The target was a GIY-YIG domain-containing protein from the PVC group of bacteria. Its binding site combined helical surfaces with the strands lying beside them and offered many aromatic and aliphatic side chains. The binder was a nanobody of 124 residues, numbered here sequentially along the chain, as is the target, rather than by an antibody scheme. All complexes were modeled, and every outcome drawn from them is a prediction rather than a measurement.

Target sequence: MYFVYILYCPETGLSYVGHTSHLILRYYEHRDGMSRWTRRMRSPFLVYWEHFESRSEAMRREKYFKHGCGFRVRGEIIQRFTVEWM

Starting nanobody sequence: QVQLQESGGGLVQAGESLRLSCAASGGTFIIDLMGWFRQAPGKEREFVASIDVETGGTYAMDFVKGRFTISRDNSKNTLYLQMNSLKPEDTAVYYCAALARPRYSSVLAAKLYWGQGTQVTVSS

Backbone model:
Amino acid sequence: MYFVYILYCPETGLSYVGHTSHLILRYYEHRDGMSRWTRRMRSPFLVYWEHFESRSEAMRREKYFKHGCGFRVRGEIIQRFTVEWM
Amino acid sequence: QVQLQESGGGLVQAGESLRLSCAASGGTFIIDLMGWFRQAPGKEREFVASIDVETGGTYAMDFVKGRFTISRDNSKNTLYLQMNSLKPEDTAVYYCAALARPRYSSVLAAKLYWGQGTQVTVSS
């Protein structure tokens, strides 16, 4: 089982996309500042995640969110989070 | 608000077993994942094991593999950690954690919630 996830920090406006097989551990690591990419994100929110059966599917979905139409969808996800949770 | 309440900690001898429980409440939330962390005196909080509520899939760190078993009773919304062959280095405050979201939310956002912790002390 694999996950694709999106982190968002409202204070900085930064977001991050990743994949993992261990979502709770990985999210904790991001909040603790162990990841170089999320070190500047103080207390990031987990704003989206989804399951995949294979790593290759998860990697393909991660790449989708990083470019093109997928990047635009990422913005929409973040917008809906800010409206509902904030 | 998810409320997590640990129990089952205590003082035991090396080689003995303990079972920790974590009762989750907060009927307006969906819990997606649950896990156990621990924190020994003077050390950073460290991940022990987790379980995916939907699939039942588990993951545990190598340092407890074969000794600790994570499980969950879905009907009682209760997480367990069976700790066998306990060692003095397992002495720590054990924390229940949950990744949860509002039940009626239209988004898949989630927060990491923590219990108050339960002390486990293993003497030689």

In the starting model, the binder's CDR3 ran along target residues Leu46 to Trp49 and reached the helix bearing Arg80, Phe81, Glu84 and Trp85. Residues from CDR1, CDR3 and the framework covered another target helix, from Leu23 to Tyr28. Each candidate was compared with the parent sequence, the best design at that point.

The first candidate, L108G in CDR3, was predicted to destabilize the complex greatly. Leu108 had rested against target Tyr48 and made a backbone hydrogen bond to Trp49, whereas glycine only grazed the strand. Binder Ser105 and Ser106 also lost hydrogen bonds to target Glu84, suggesting that the added flexibility unsettled the loop.

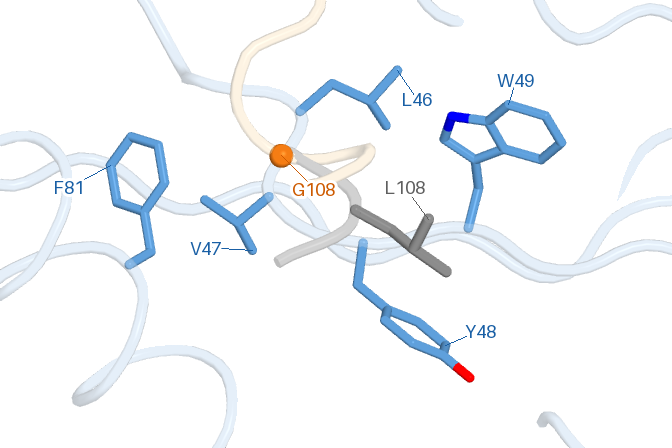
L108G beside target Leu46 to Trp49 and Phe81, with the old side chain in gray, the new in orange and target residues in blue. Only one of the repeated predictions is pictured each time, with dashes for its possible hydrogen bonds; the text goes by what most predictions agree on, which may be fewer bonds.

With L108Y, predicted binding was weaker. Tyrosine lay against target Val47, Tyr48 and Trp49, but the backbone hydrogen bond was gone, and binder Val107 and Lys111 lost contact with target Trp85. Broader packing apparently did not compensate.

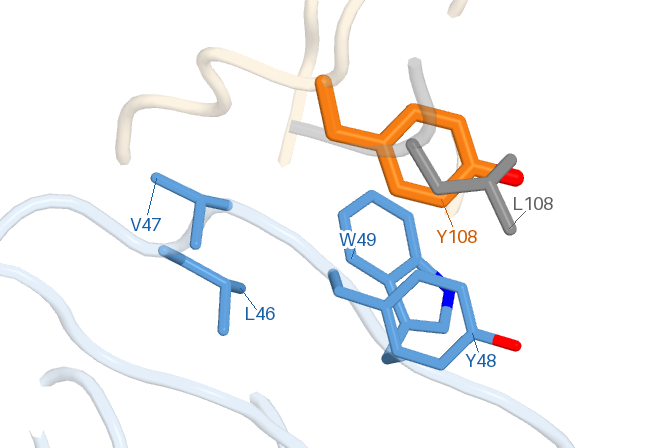
L108Y with target Leu46, Val47, Tyr48 and Trp49.

The CDR2 substitution E54N was predicted to destabilize the complex. Glu54 had only brushed target His51, and asparagine made no lasting contact. Removing the charge may have mattered, but these contacts offered no clear explanation.

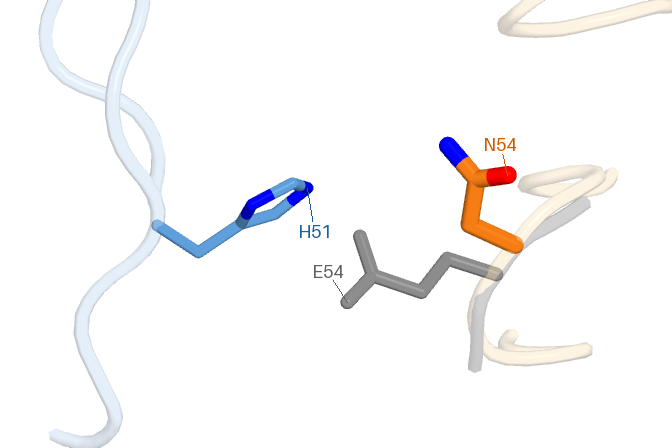
E54N near target His51.

Combining Y59R, A100L and A109G gave much weaker predicted binding. In CDR2, Arg59 kept the tyrosine's contact with target His22 and added hydrogen bonds to the backbone of Met1 and Ser21. In CDR3, position 100 remained without a steady partner, while Gly109 gave up the alanine's packing against target Val47, Phe81 and Trp85. The loss could not be assigned to any one substitution.

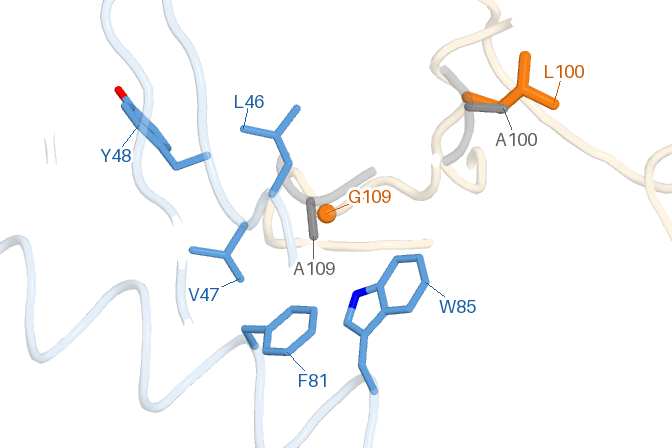
A109G and A100L with target Leu46, Val47, Tyr48, Phe81 and Trp85.

For Y59L, the prediction was a less stable complex. Leucine still met target His22, although several CDR3 contacts shifted. The flat tyrosine ring may have suited the histidine better than a branched aliphatic group did.

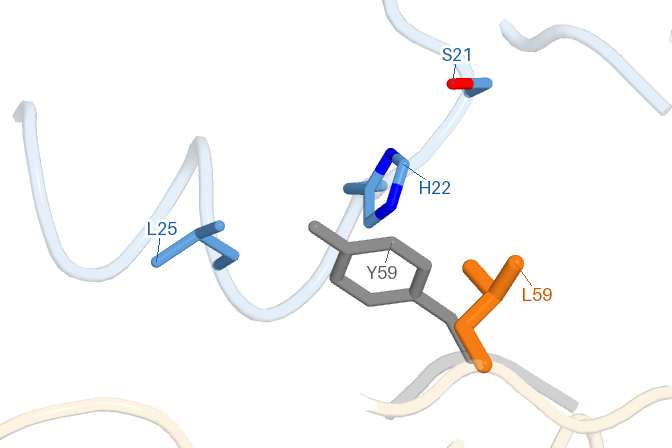
Y59L with target Ser21, His22 and Leu25.

V107F, in CDR3, weakened predicted binding. Valine had packed against target Arg80 and Trp85; phenylalanine lay against Phe81 and Glu84 instead, and binder Ala109 parted from target Val47. The larger ring may have displaced the neighboring stretch of loop.

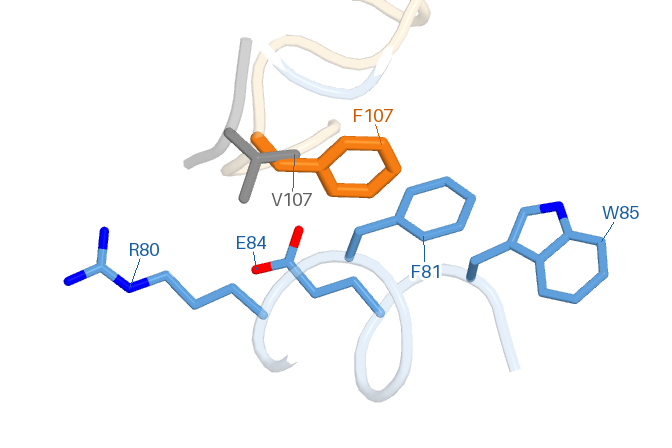
V107F with target Arg80, Phe81, Glu84 and Trp85.

The next candidate carried D52N, T55N and P102M and was predicted to destabilize the complex. In CDR2, position 52 remained marginal, and Asn55 lost most of the threonine's contact with target Met1. In CDR3, methionine did not reproduce the packing of Pro102 on target Trp85. Losing that contact and proline's rigidity was a plausible cause, though it was not tested separately.

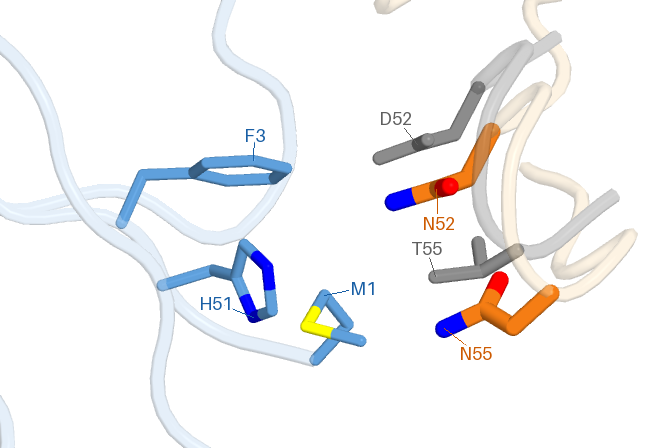
D52N and T55N with target Met1, Phe3 and His51.

T55I left predicted binding essentially unchanged. Isoleucine preserved the contact with target Met1 and also reached His51, so extra hydrophobic surface at this edge seemed to count for little. Threonine was retained.

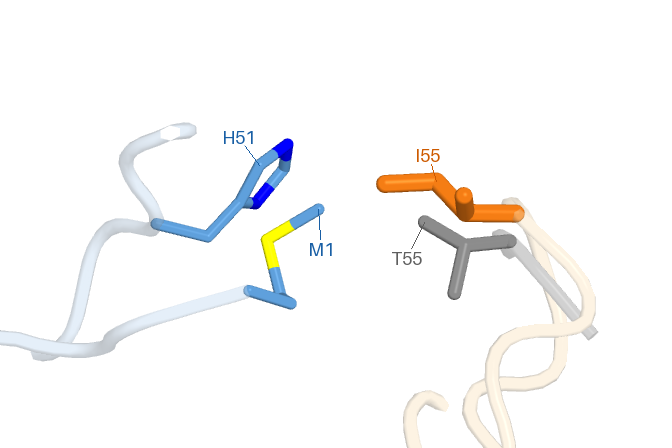
T55I with target Met1 and His51.

Made alone, A109G had no appreciable effect on predicted stability. Glycine exchanged the alanine's packing for a backbone-to-backbone hydrogen bond with target Val47, perhaps an even trade, and was not carried forward. The earlier triple substitution therefore probably suffered from Y59R, A100L or the combination.

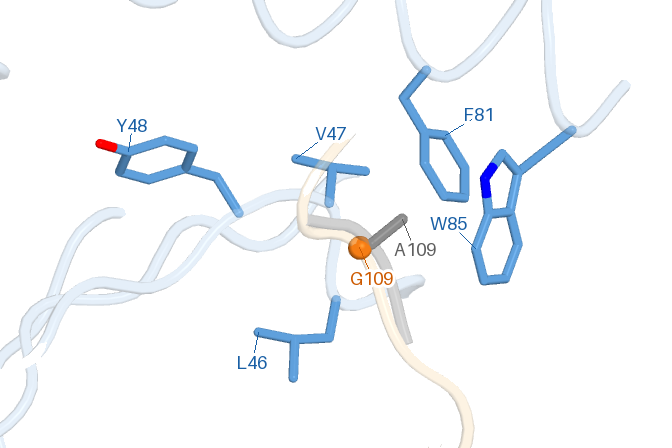
A109G with target Leu46, Val47, Tyr48, Phe81 and Trp85.

Predicted binding was far weaker after A110Y in CDR3. Tyrosine kept the alanine's backbone pairing with target Leu46, packed on Leu46 and Trp49, and formed a hydrogen bond to Trp49. However, binder Ser106, Val107 and Ala109 lost contacts with target Glu84, Trp85 and Val47, respectively. Accommodating the ring seemed to cost the surrounding loop its fit.

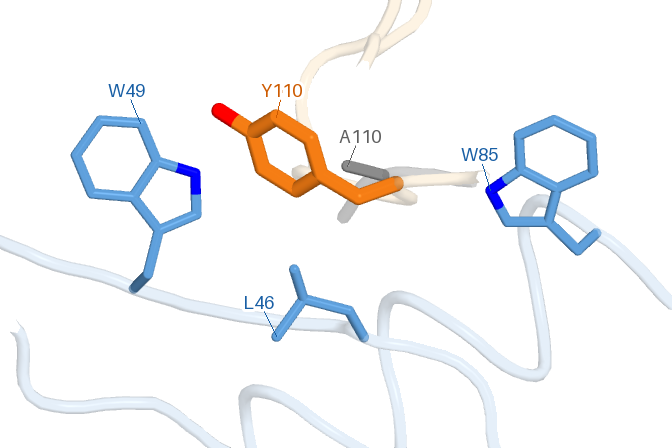
A110Y with target Leu46, Trp49 and Trp85.

K111F, also in CDR3, was predicted to stabilize the complex. Lysine had leaned on target Trp85, whereas phenylalanine engaged both Trp85 and Phe45. An uncharged ring probably suited this aromatic patch better, even though binder Val107 and Ala109 no longer packed on Trp85. This candidate became the parent sequence.

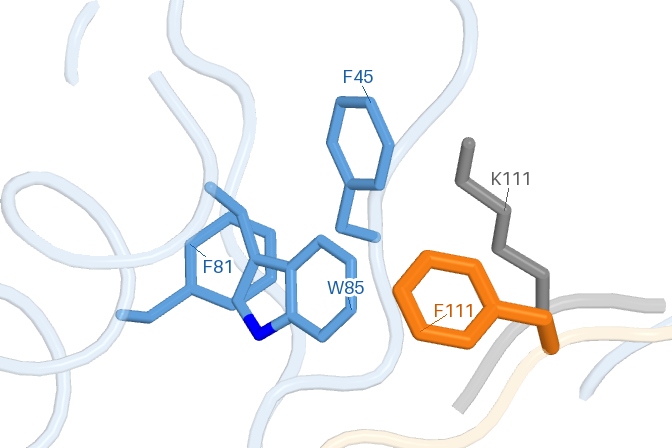
K111F with target Phe45, Phe81 and Trp85.

The CDR1 substitution G35S made little difference to predicted binding. Serine settled against target Ile24, which glycine had scarcely reached. The small side chain was tolerated without evident benefit, and the parent sequence kept glycine.

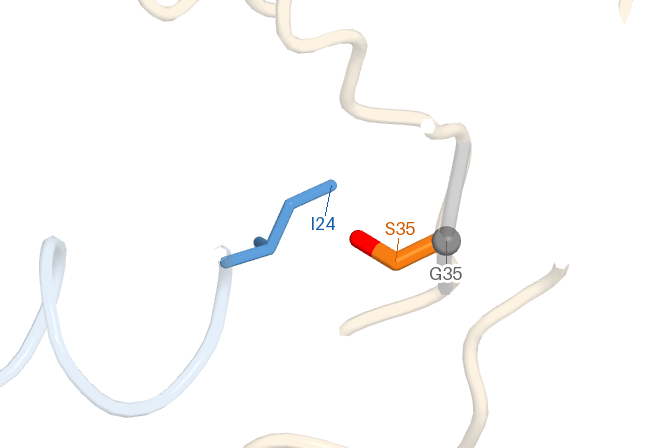
G35S beside target Ile24.

With A109V, predicted binding was stronger. Alanine in the parent sequence contacted target Val47 and Phe81; valine contacted Phe81 and recovered Trp85, probably filling the space beside these rings more completely. Binder Ser105 also gained a hydrogen bond to Trp85, and Arg101 came to rest on target Trp49 as binder Asp32 drew away from it. A109V joined K111F in the parent sequence.

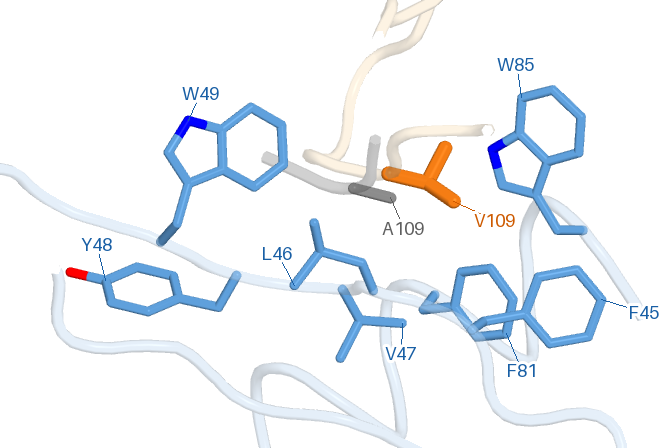
A109V with target Phe45 to Trp49, Phe81 and Trp85.

Together, D32G, L33F and L108R were predicted to stabilize the complex. In CDR1, Gly32 dropped the aspartate's faint contact with target Trp49, and Phe33 took over the leucine's packing on Phe3, Leu23 and Ile24. Arg108 packed on target Tyr48 and Trp49, as leucine did in this parent sequence, but added hydrogen bonding to Trp49, including backbone pairing. Arginine's long aliphatic stem and polar tip plausibly suited a strand edge flanked by rings, although the gain belonged to the set as a whole. All three substitutions were carried forward.

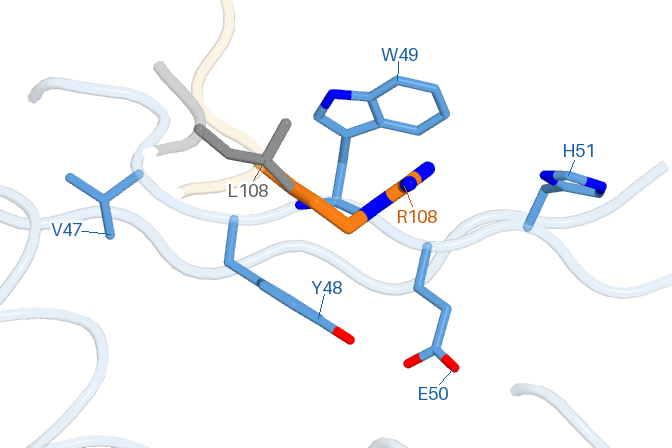
L108R with target Val47 to His51.

A candidate bearing F33M, A97F and A110R was predicted to destabilize the complex severely. No reliable binding arrangement emerged, so its contacts could not be interpreted. In the parent sequence, Phe33 covered a hydrophobic patch, Ala97 of CDR3 lay just within reach of target Ile24, and Ala110 paired with target Leu46. Crowding from the enlargement of either alanine was possible but unproven.

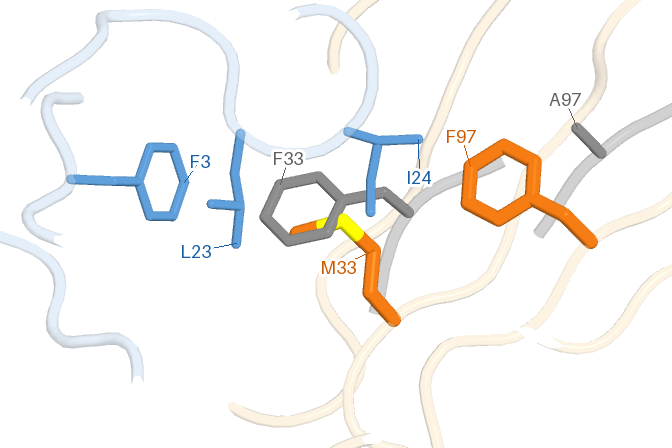
F33M and A97F with target Phe3, Leu23 and Ile24.

R108Y led to weaker predicted binding. Tyrosine held on to target Tyr48 and a backbone hydrogen bond to Trp49, but lost the arginine's packing and further hydrogen bonding there. This supported a role for Arg108 itself, and tyrosine had now fared worse than both leucine and arginine.

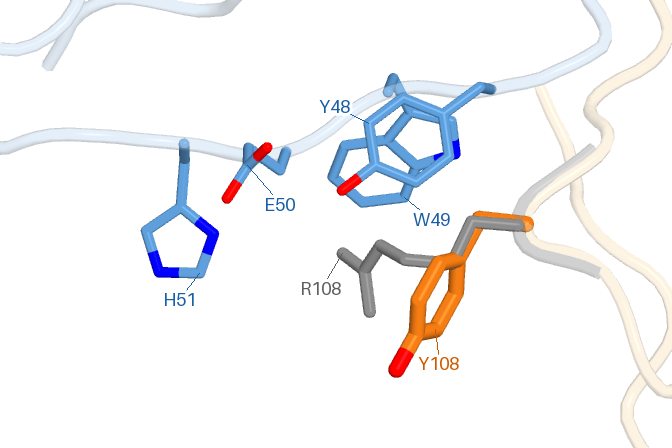
R108Y with target Tyr48, Trp49, Glu50 and His51.

Predicted stability was about the same with F29M in CDR1. Phenylalanine had been at the fringe of target Trp85, and methionine found no consistent partner, as might be expected of a peripheral position. The parent sequence stood.

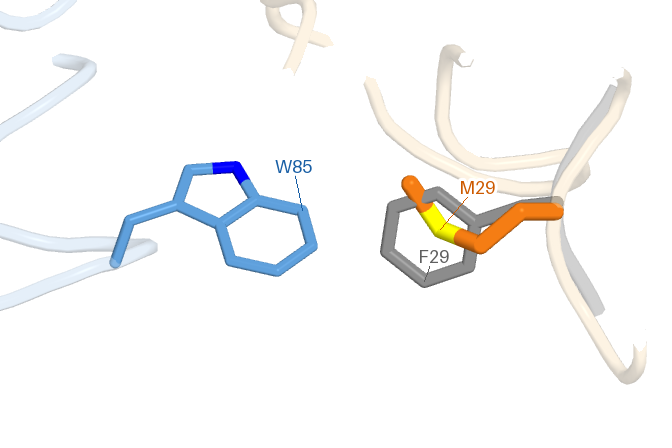
F29M near target Trp85.

L99F, in CDR3, made predicted binding much weaker. Phenylalanine kept the leucine's contacts with target Leu23, Ile24 and Tyr27 and added Leu46. The contacts alone did not account for the loss, though a rigid ring may have fitted poorly where leucine nestled against the helix.

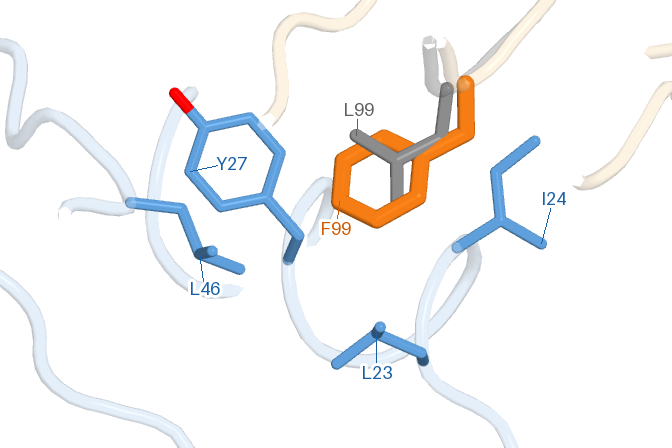
L99F with target Leu23, Ile24, Tyr27 and Leu46.

The combination of G35M, R108L and L112V was predicted to destabilize the complex markedly. Met35 pressed against target Ile24, while Leu108 kept Tyr48 but lost the arginine's interactions with Trp49. In CDR3, Val112 hardly reached target Tyr27 and Tyr28, where leucine had packed on both and on Ile24. Binder Leu99 also lost target Leu23 and Tyr27. Both the helix and the strand thus appeared less well held, with no single substitution identifiable as the cause.

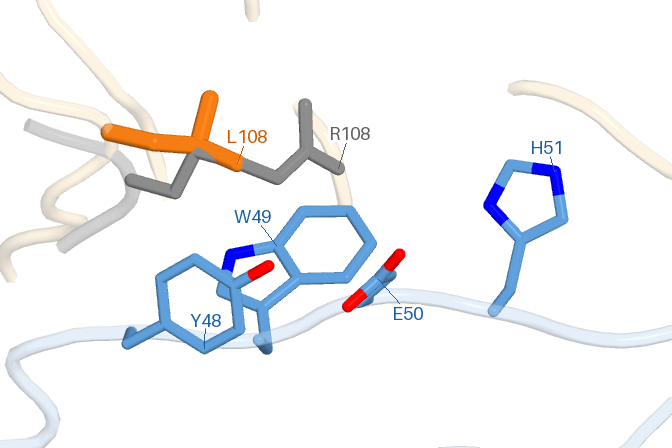
R108L with target Tyr48, Trp49, Glu50 and His51.

The best design overall carried D32G, L33F, L108R, A109V and K111F. Its predicted binding was far stronger than that of the starting nanobody, and its interface was modeled with confidence.

Final nanobody sequence: QVQLQESGGGLVQAGESLRLSCAASGGTFIIGFMGWFRQAPGKEREFVASIDVETGGTYAMDFVKGRFTISRDNSKNTLYLQMNSLKPEDTAVYYCAALARPRYSSVRVAFLYWGQGTQVTVSS

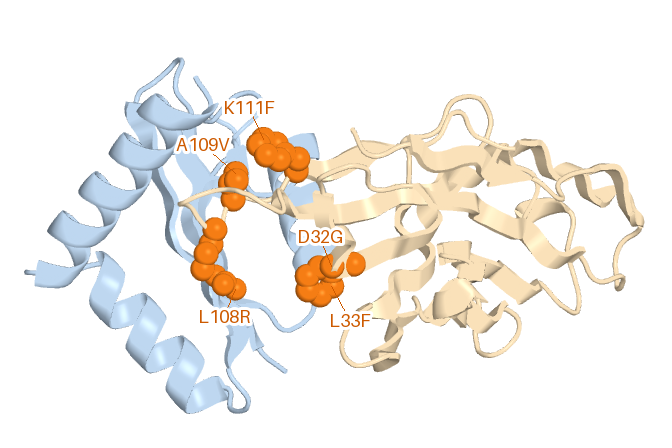
The whole final complex, with the target in pale blue, the binder in pale orange and the side chains that differ from the start as orange spheres.

Overall, the predictions favored a binder whose CDR3 followed the target's strand while packing against the aromatic residues beside it. The clearest preferences were for phenylalanine at binder position 111, against target Phe45 and Trp85, and valine at 109, against Val47, Phe81 and Trp85. Position 108 was best served by a side chain that packed on target Tyr48 while allowing hydrogen bonding to Trp49, with arginine in the best design. Small Ala110 maintained backbone pairing with target Leu46, compact Val107 lay against the Arg80 helix, and Ser105 and Ser106 supplied hydrogen bonds to Glu84.

On the other helix, the favored design placed hydrophobic Phe33, Leu99 and Leu112 over the surface from target Leu23 to Tyr28 and kept Tyr59 against His22. Framework residues Phe37, Phe47 and Trp114 completed this cover, although they were never varied. The predictions argued against aromatic rings at binder positions 99, 107, 108 and 110, glycine at 108, leucine at 59 and asparagine at 54. Added contacts were often insufficient, and the modeled complex appeared to benefit most when a new side chain fitted without disturbing the loop's hold on the target.